Scientist: What is the target?

Colleague: An Arm DNA-binding domain-containing protein from Bacteroidales, possibly just one domain of it. The site consists of strands and neighbouring loops, rich in lysine and arginine. Nothing here is measured: structures and outcomes alike are computer predictions.

Scientist: The target sequence is MRSTFKLLFYINRNKVKSDGTTAVLCRINIDGKKSAVTTGIYCKPGDWDSKKCEIKTARENNRLAAFRSRLEEAYGNLLRNQGVVTAELLKTTVSGANSVPEYLL

The starting minibinder is QNFEVKAFKENGILYVIIDGEKIPVEYDSEKEAYVYILTVGIAIDAKFSSYSEEEAIDDAYDNYVEFFEIANQ

Backbone model:
Amino acid sequence: MRSTFKLLFYINRNKVKSDGTTAVLCRINIDGKKSAVTTGIYCKPGDWDSKKCEIKTARENNRLAAFRSRLEEAYGNLLRNQGVVTAELLKTTVSGANSVPEYLL
Amino acid sequence: QNFEVKAFKENGILYVIIDGEKIPVEYDSEKEAYVYILTVGIAIDAKFSSYSEEEAIDDAYDNYVEFFEIANQ
Repeated sequence: MRSTFKLLFYINRNKVKSDGTTAVLCRINIDGKKSAVTTGIYCKPGDWDSKKCEIKTARENNRLAAFRSRLEEAYGNLLRNQGVVTAELLKTTVSGANSVPEYLL
Repeated sequence: QNFEVKAFKENGILYVIIDGEKIPVEYDSEKEAYVYILTVGIAIDAKFSSYSEEEAIDDAYDNYVEFFEIANQ
């Protein structure tokens, strides 16, 4: 059996804030089940390169690379520690909730 | 009449047609996947991947529908 783990980064040009920036979002797809999380990074739409999945400004792009690495690390940790990872669990883990549900402590 | 997906090859490149747009599907050896960029209206422009050309044809349609709904929320 083959497990799948895909990350997709995108912006939505219909959701630009008054300061001219928009959030970079991440769709998590694990075994065909999907969730979406904000990266917490904002950029001007003109600074987003969808072909390279990069932000043209270096500081923001370094933060995006760090977010991707954190997501991949969290996936590996959850898989090792819990034996299964869902898109919703991974979303919860990287959105600021701890990786162990509160009631298990 | 839903979003019908048509596909054809031209000069060795697979193209899918979605909503009147001709979208190239190309193999990325680093990702070991077929990649394509879907533009949904003026709102969303995202790079997708699939494990085969056959899957890319089906996936392109499914991803387009999903992101069409997101763009119109």

How do they meet?

Colleague: The binder's sixth strand runs along the target near Lys6, Leu8 and Arg13, while its helix reaches Tyr10 and Arg27. Every substitution is in the binder, and each step is compared with the parent, the best design so far.

Scientist: We begin with asparagine in place of Gly41, glutamate in place of Ile42 and phenylalanine in place of Tyr51, all in loops. Gly41 has no steady contact, Ile42 grazes target Arg13, and Tyr51 rests on target Thr4 and Lys6. How does this alter recognition?

Colleague: Predicted recognition improves, and this becomes the parent. Asn41 brushes target Asn14, while Glu42 and Phe51 keep their predecessors' contacts. Binder Ile44 gains packing against target Tyr10, and binder Asp45 a salt bridge to Arg13. The strand may sit more snugly, but no single substitution can take the credit.

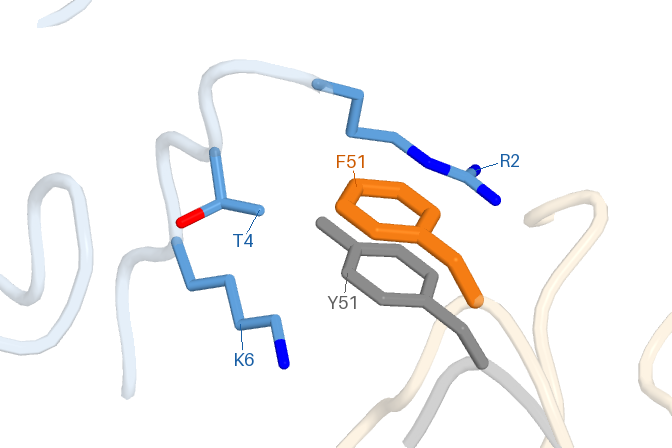
Phenylalanine in place of Tyr51 near target Arg2, Thr4 and Lys6, with the old side chain gray, the new one orange and target residues blue. In every panel, a dashed line is a polar contact in that particular model; a bond that most other predictions lack is treated as absent in the text.

Scientist: Next come tyrosine in place of Phe48, aspartate in place of Glu55 and proline in place of Glu66. Phe48 lies against target Leu8; from the helix, Glu55 pairs with target Lys6, and Glu66 with Arg27 and Lys34. Does this variant outperform the parent?

Colleague: No, it is predicted to underperform badly, with no reliable binding arrangement. Proline removes a charge and tends to disrupt helices, making it a plausible culprit, though the other substitutions may contribute.

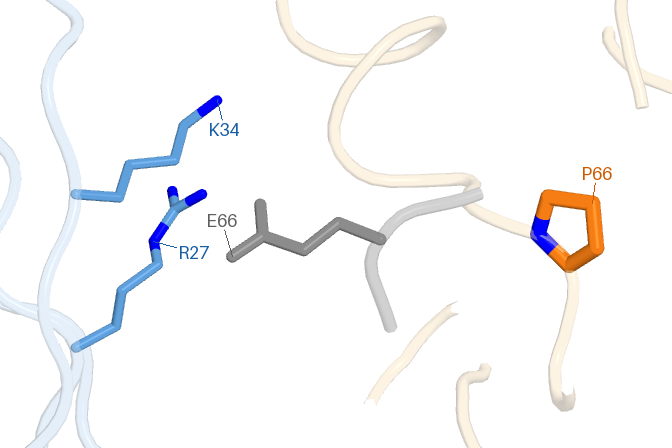
Proline in place of Glu66, overlaid on the parent's pose, with target Arg27 and Lys34.

Scientist: Now take leucine in place of Ile44, glutamate in place of Asp45 and isoleucine in place of Phe48. Ile44 touches target Tyr10 and Asn12, Asp45 bonds to Arg13 and Ser50, and Phe48 meets Leu8. How would you characterise the impact on the bound state?

Colleague: The modelled bound state is greatly destabilised, and the binder's position becomes uncertain. These substitutions broadly preserve chemistry, so side-chain shape and reach may matter somewhere along this strand.

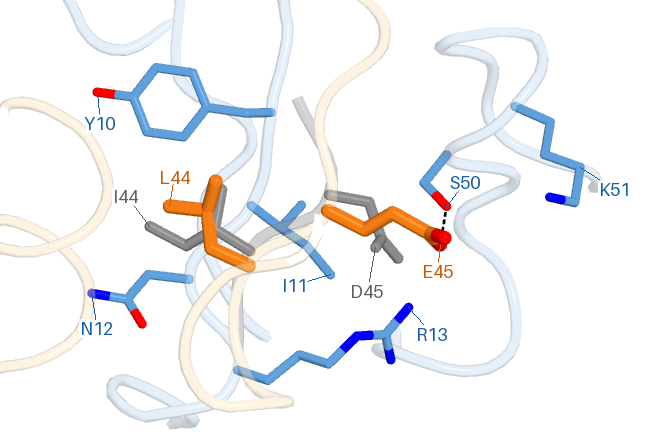
Glutamate in place of Asp45 and leucine in place of Ile44, with target Tyr10, Ile11, Asn12, Arg13, Ser50 and Lys51.

Scientist: Phe67, on the helix, nestles against target Leu8, Tyr10 and Arg27. What does threonine in place of Phe67 do to recognition?

Colleague: Predicted recognition worsens sharply, leaving no convincing complex. Threonine is small and polar, and probably cannot cover the surface that the ring spans.

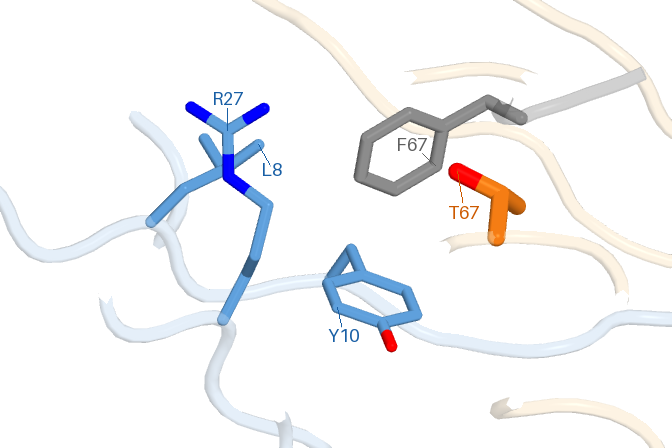
Threonine in place of Phe67, with target Leu8, Tyr10 and Arg27.

Scientist: Ala46, in the sixth strand, also touches target Leu8. Does a variant with lysine in place of Ala46 beat the parent?

Colleague: No, it is expected to bind far worse, and it finds no dependable placement. Lysine likely crowds a tight, nonpolar spot while bringing positive charge to an already basic surface.

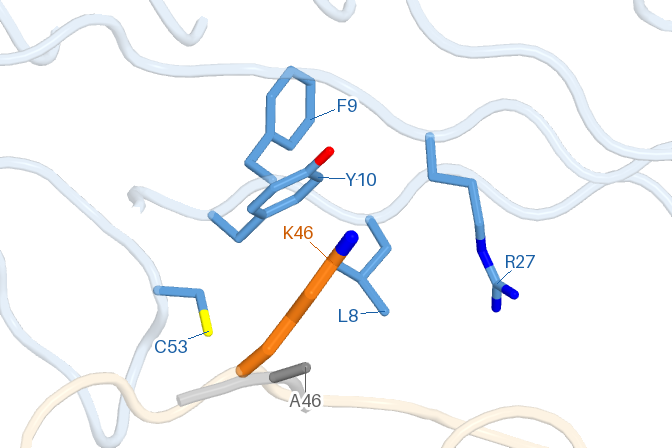
Lysine in place of Ala46, overlaid on the parent's pose, with target Leu8, Phe9, Tyr10, Arg27 and Cys53.

Scientist: How does phenylalanine in place of Val5 affect the bound state? That valine sits in the first strand, without steady target contact.

Colleague: The computed bound state is stabilised, so this is the new parent. Phe5 makes no steady contact either. Binder Glu66 even loses its packing on target Arg27, and binder Gln73 its backbone hydrogen bond to Lys15. The contacts don't explain the gain; perhaps the binder's own fold benefits.

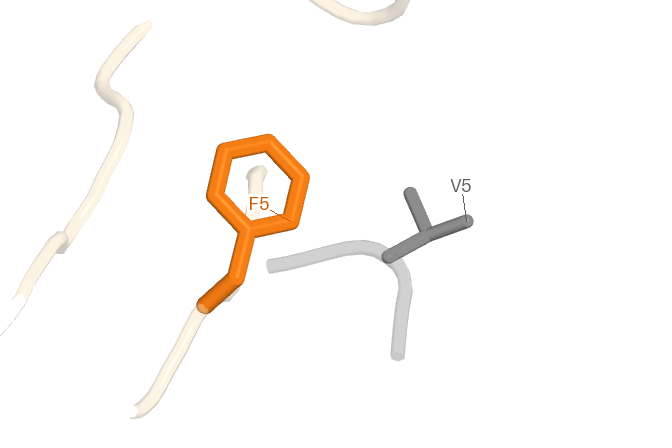
Phenylalanine in place of Val5, with the old binder overlaid on the new pose and no target residue close enough to draw.

Scientist: Consider glutamine in place of Ile44, the strand residue lying against target Tyr10 and Asn12. How does recognition change?

Colleague: It becomes much worse in the prediction, with no trustworthy pose. Isoleucine's branched, nonpolar side chain suits both a strand and a neighbouring aromatic ring, and flexible, polar glutamine probably serves neither as well.

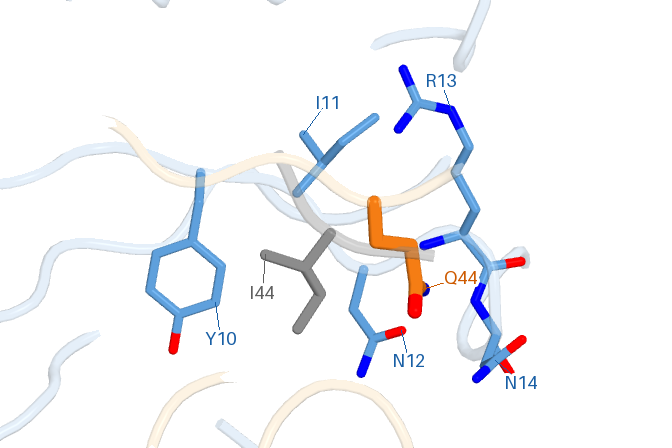
Glutamine in place of Ile44, overlaid on the parent's pose, with target Tyr10, Ile11, Asn12, Arg13 and Asn14.

Scientist: In this parent, Phe67 contacts target Leu8 and Tyr10. Does lysine in place of Phe67 give a stronger binder?

Colleague: No, it is predicted to fall far short, and no clear complex emerges. Both a short polar residue and a long charged one fare poorly here, suggesting that the broad hydrophobic ring matters.

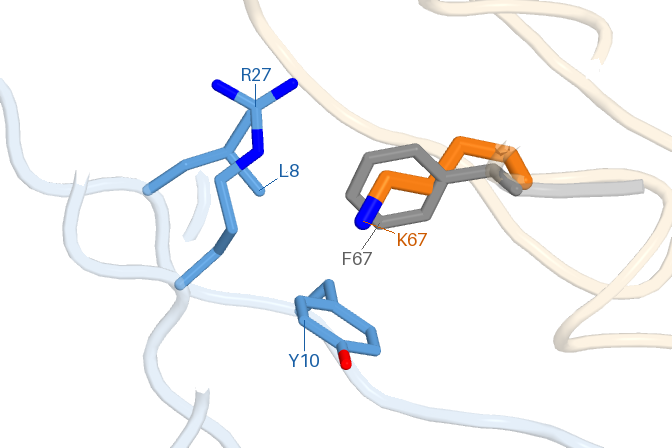
Lysine in place of Phe67, overlaid on the parent's pose, with target Leu8, Tyr10 and Arg27.

Scientist: Its helix neighbour Phe68 has no lasting target contact. What is the impact of tyrosine in place of Phe68 on the bound state?

Colleague: The modelled bound state is essentially unaltered, and the parent stays. Tyr68 also stays clear of the target, so its hydroxyl presumably has little to gain or disturb.

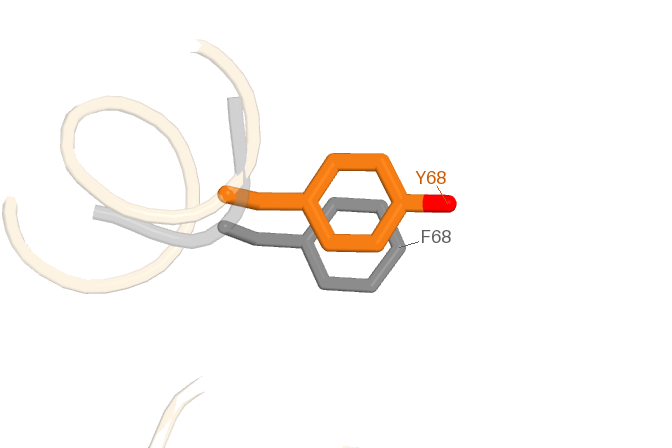
Tyrosine in place of Phe68, with no target residue close enough to draw.

Scientist: This step has tryptophan in place of Ile37, valine in place of Phe67 and tyrosine in place of Ala71. Ile37, in the fifth strand, touches target Lys51, Phe67 covers Leu8 and Tyr10, and Ala71's backbone bonds to Asn14. What happens to recognition?

Colleague: Predicted recognition deteriorates severely, and the binder cannot be placed with confidence. Losing the Phe67 ring could suffice, judging by the earlier steps, so the two bulkier residues cannot be assessed separately.

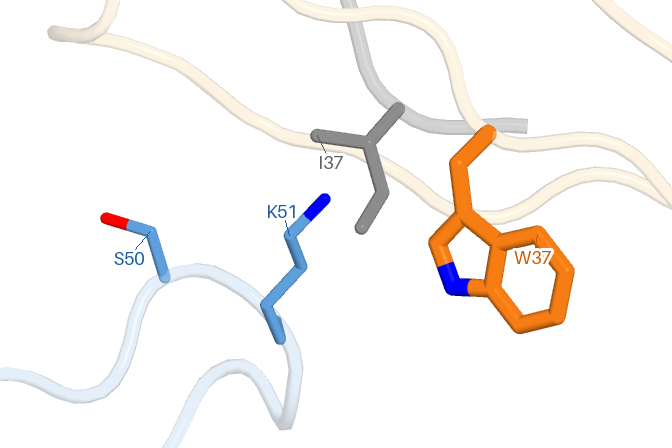
Tryptophan in place of Ile37, with target Ser50 and Lys51.

Scientist: Then we have glutamate in place of Asn41, histidine in place of Asp45 and aspartate in place of Ser49. Asn41 now has no steady contact, Asp45 engages target Arg13 and Ser50, and Ser49's backbone bonds to Lys6. Does this outperform the parent?

Colleague: No, its computed binding is far poorer, without a credible pose. Histidine cannot supply the negative charge that pairs with Arg13, which may be the cause, though its effect isn't isolated.

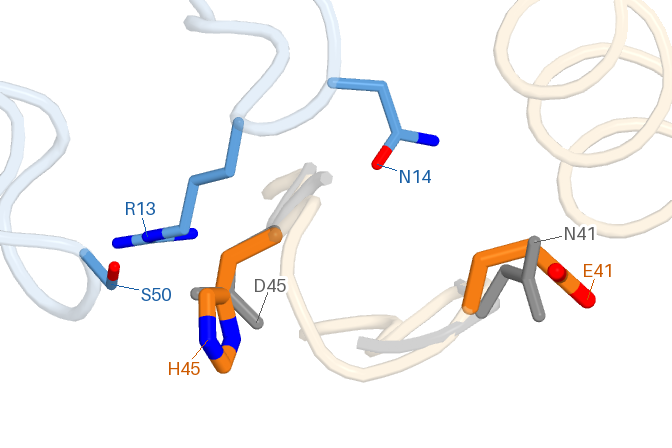
Histidine in place of Asp45 and glutamate in place of Asn41, overlaid on the parent's pose, with target Arg13, Asn14 and Ser50.

Scientist: Take asparagine in place of Ala43, leucine in place of Lys47 and tryptophan in place of Asn63. Ala43 bonds backbone to backbone with target Arg13, Lys47 bonds to Lys51's backbone and touches Cys53, and Asn63 hydrogen-bonds to Arg27. How does the bound state respond?

Colleague: It is strongly destabilised in the prediction, leaving the arrangement unresolved. Leucine cannot make lysine's side-chain hydrogen bond, and tryptophan may crowd Arg27, but the blame could lie with any of the three.

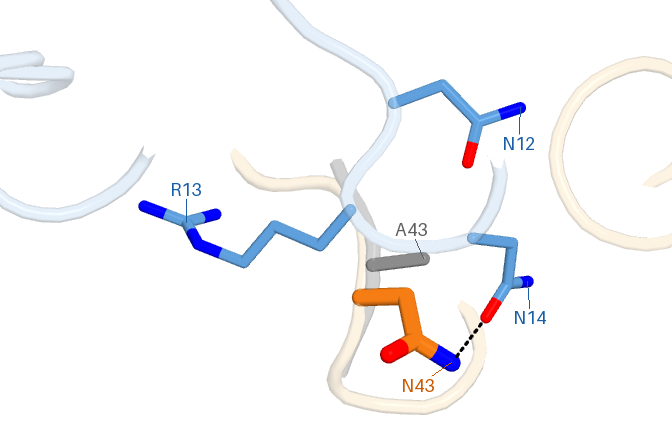
Asparagine in place of Ala43, with target Asn12, Arg13 and Asn14.

Scientist: Pro24, in the third strand, makes no steady contact with the target. How does lysine in place of Pro24 alter recognition?

Colleague: Predicted recognition improves, and this variant takes over as parent. Lys24 has no steady contact itself. Binder Gln73 regains its backbone bond to target Lys15, while binder Lys47 loses its bond to Lys51. Replacing proline restores a backbone hydrogen-bond donor and may steady the binder's sheet, though the contacts offer no clear explanation.

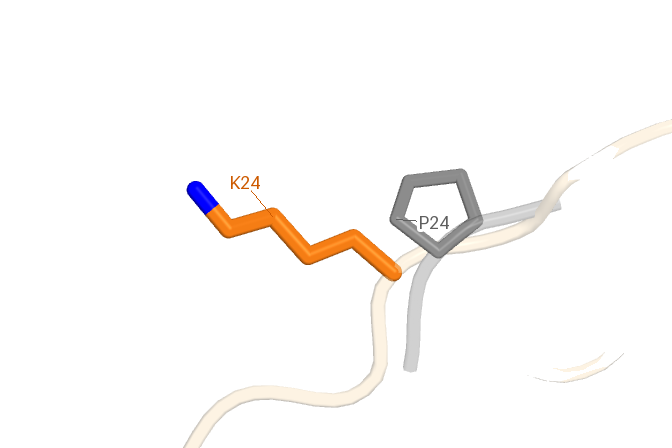
Lysine in place of Pro24, with no target residue close enough to draw.

Scientist: Next are phenylalanine in place of Tyr36, valine in place of Phe48 and glutamate in place of Ser49. Tyr36 has no steady contact, Phe48 leans on target Leu8, and Ser49's backbone bonds to Lys6. Is this variant ahead of the parent?

Colleague: No, they are predicted to perform alike, so the parent remains. Phe36 stays off the target, Val48 only skims Leu8, and Glu49 keeps the backbone bond. Binder Asp59 and Glu66 gain salt bridges to target Lys6 and Lys34 respectively, while Phe67 loses contact with Arg27. Gains and losses may cancel; in this combination, position 48 needs no ring.

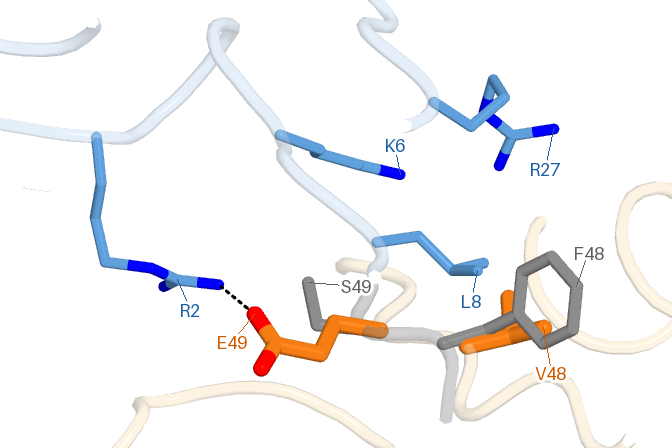
Glutamate in place of Ser49 and valine in place of Phe48, with target Arg2, Lys6, Leu8 and Arg27.

Scientist: The binder's Ser50 only brushes target Lys6. What does alanine in place of Ser50 mean for the bound state?

Colleague: The computed bound state is about the same, and the parent is kept. Alanine makes the same glancing contact, so the hydroxyl seems dispensable.

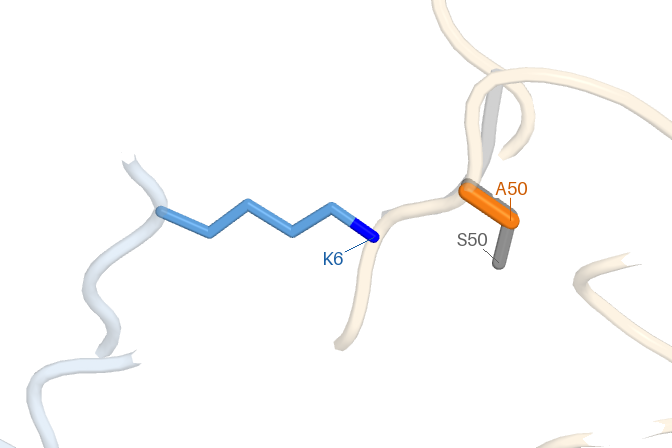
Alanine in place of binder Ser50, with target Lys6.

Scientist: Consider serine in place of Ala43, glutamine in place of Asp45 and leucine in place of Phe48. Ala43 pairs with target Arg13's backbone, Asp45 bonds to Arg13 and Ser50, and Phe48 touches Leu8. How is recognition affected?

Colleague: Predicted recognition is far worse, with no settled binding mode. Every variant replacing Asp45 fares poorly, even with glutamate, hinting that both its charge and its short reach matter. Other substitutions always accompany it, however.

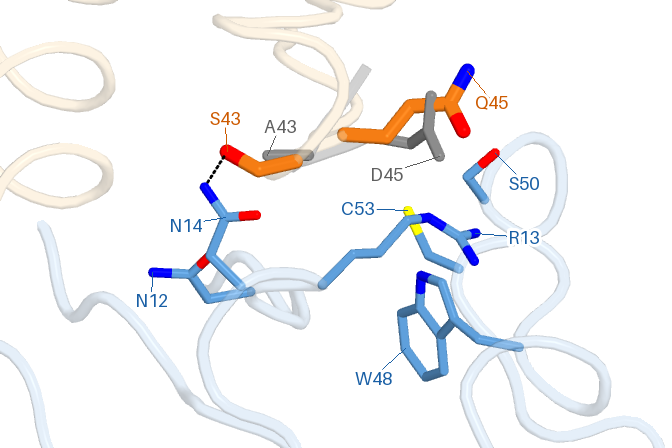
Glutamine in place of Asp45 and serine in place of Ala43, with target Asn12, Arg13, Asn14, Trp48, Ser50 and Cys53.

Scientist: Which design comes out best overall?

Colleague: The one carrying Phe5, Lys24, Asn41, Glu42 and Phe51. It is predicted to bind far better than the start, with a confidently modelled interface. Its sequence is QNFEFKAFKENGILYVIIDGEKIKVEYDSEKEAYVYILTVNEAIDAKFSSFSEEEAIDDAYDNYVEFFEIANQ

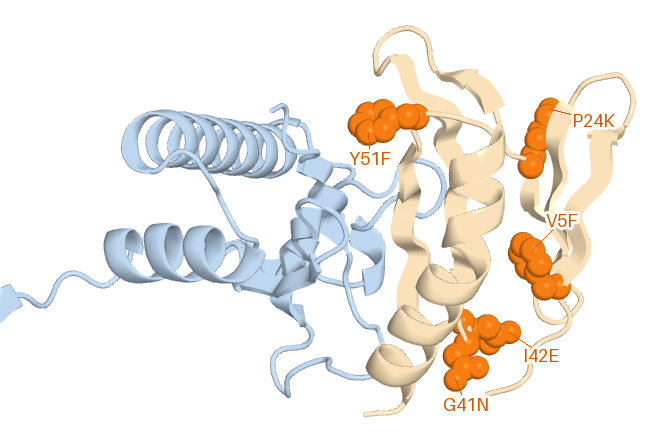
The whole final complex, with the target pale blue, the binder pale orange and side chains that differ from the start as orange spheres.

Scientist: What does this target want from a binder?

Colleague: The predictions favor a hydrophobic centre over target Leu8 and Tyr10: a broad ring at binder position 67, a branched nonpolar residue at 44 and a small one at 46. Single substitutions support these most directly.

Around that centre, they appear to favor acidic and polar partners for the target's basic residues: Asp45 for Arg13, Glu55 for Lys6, and Asn63 and Glu66 for Arg27, although none is varied alone. Backbone hydrogen bonds from binder positions 43, 49, 70, 71 and 73 complete the fit. Binder positions 50 and 68 tolerate modest changes, and Phe5 and Lys24 are favored despite lying away from the interface.

The predictions argue against polar or charged residues at 44 and 67, lysine at 46 and, less certainly, replacing Asp45 or putting proline in the helix.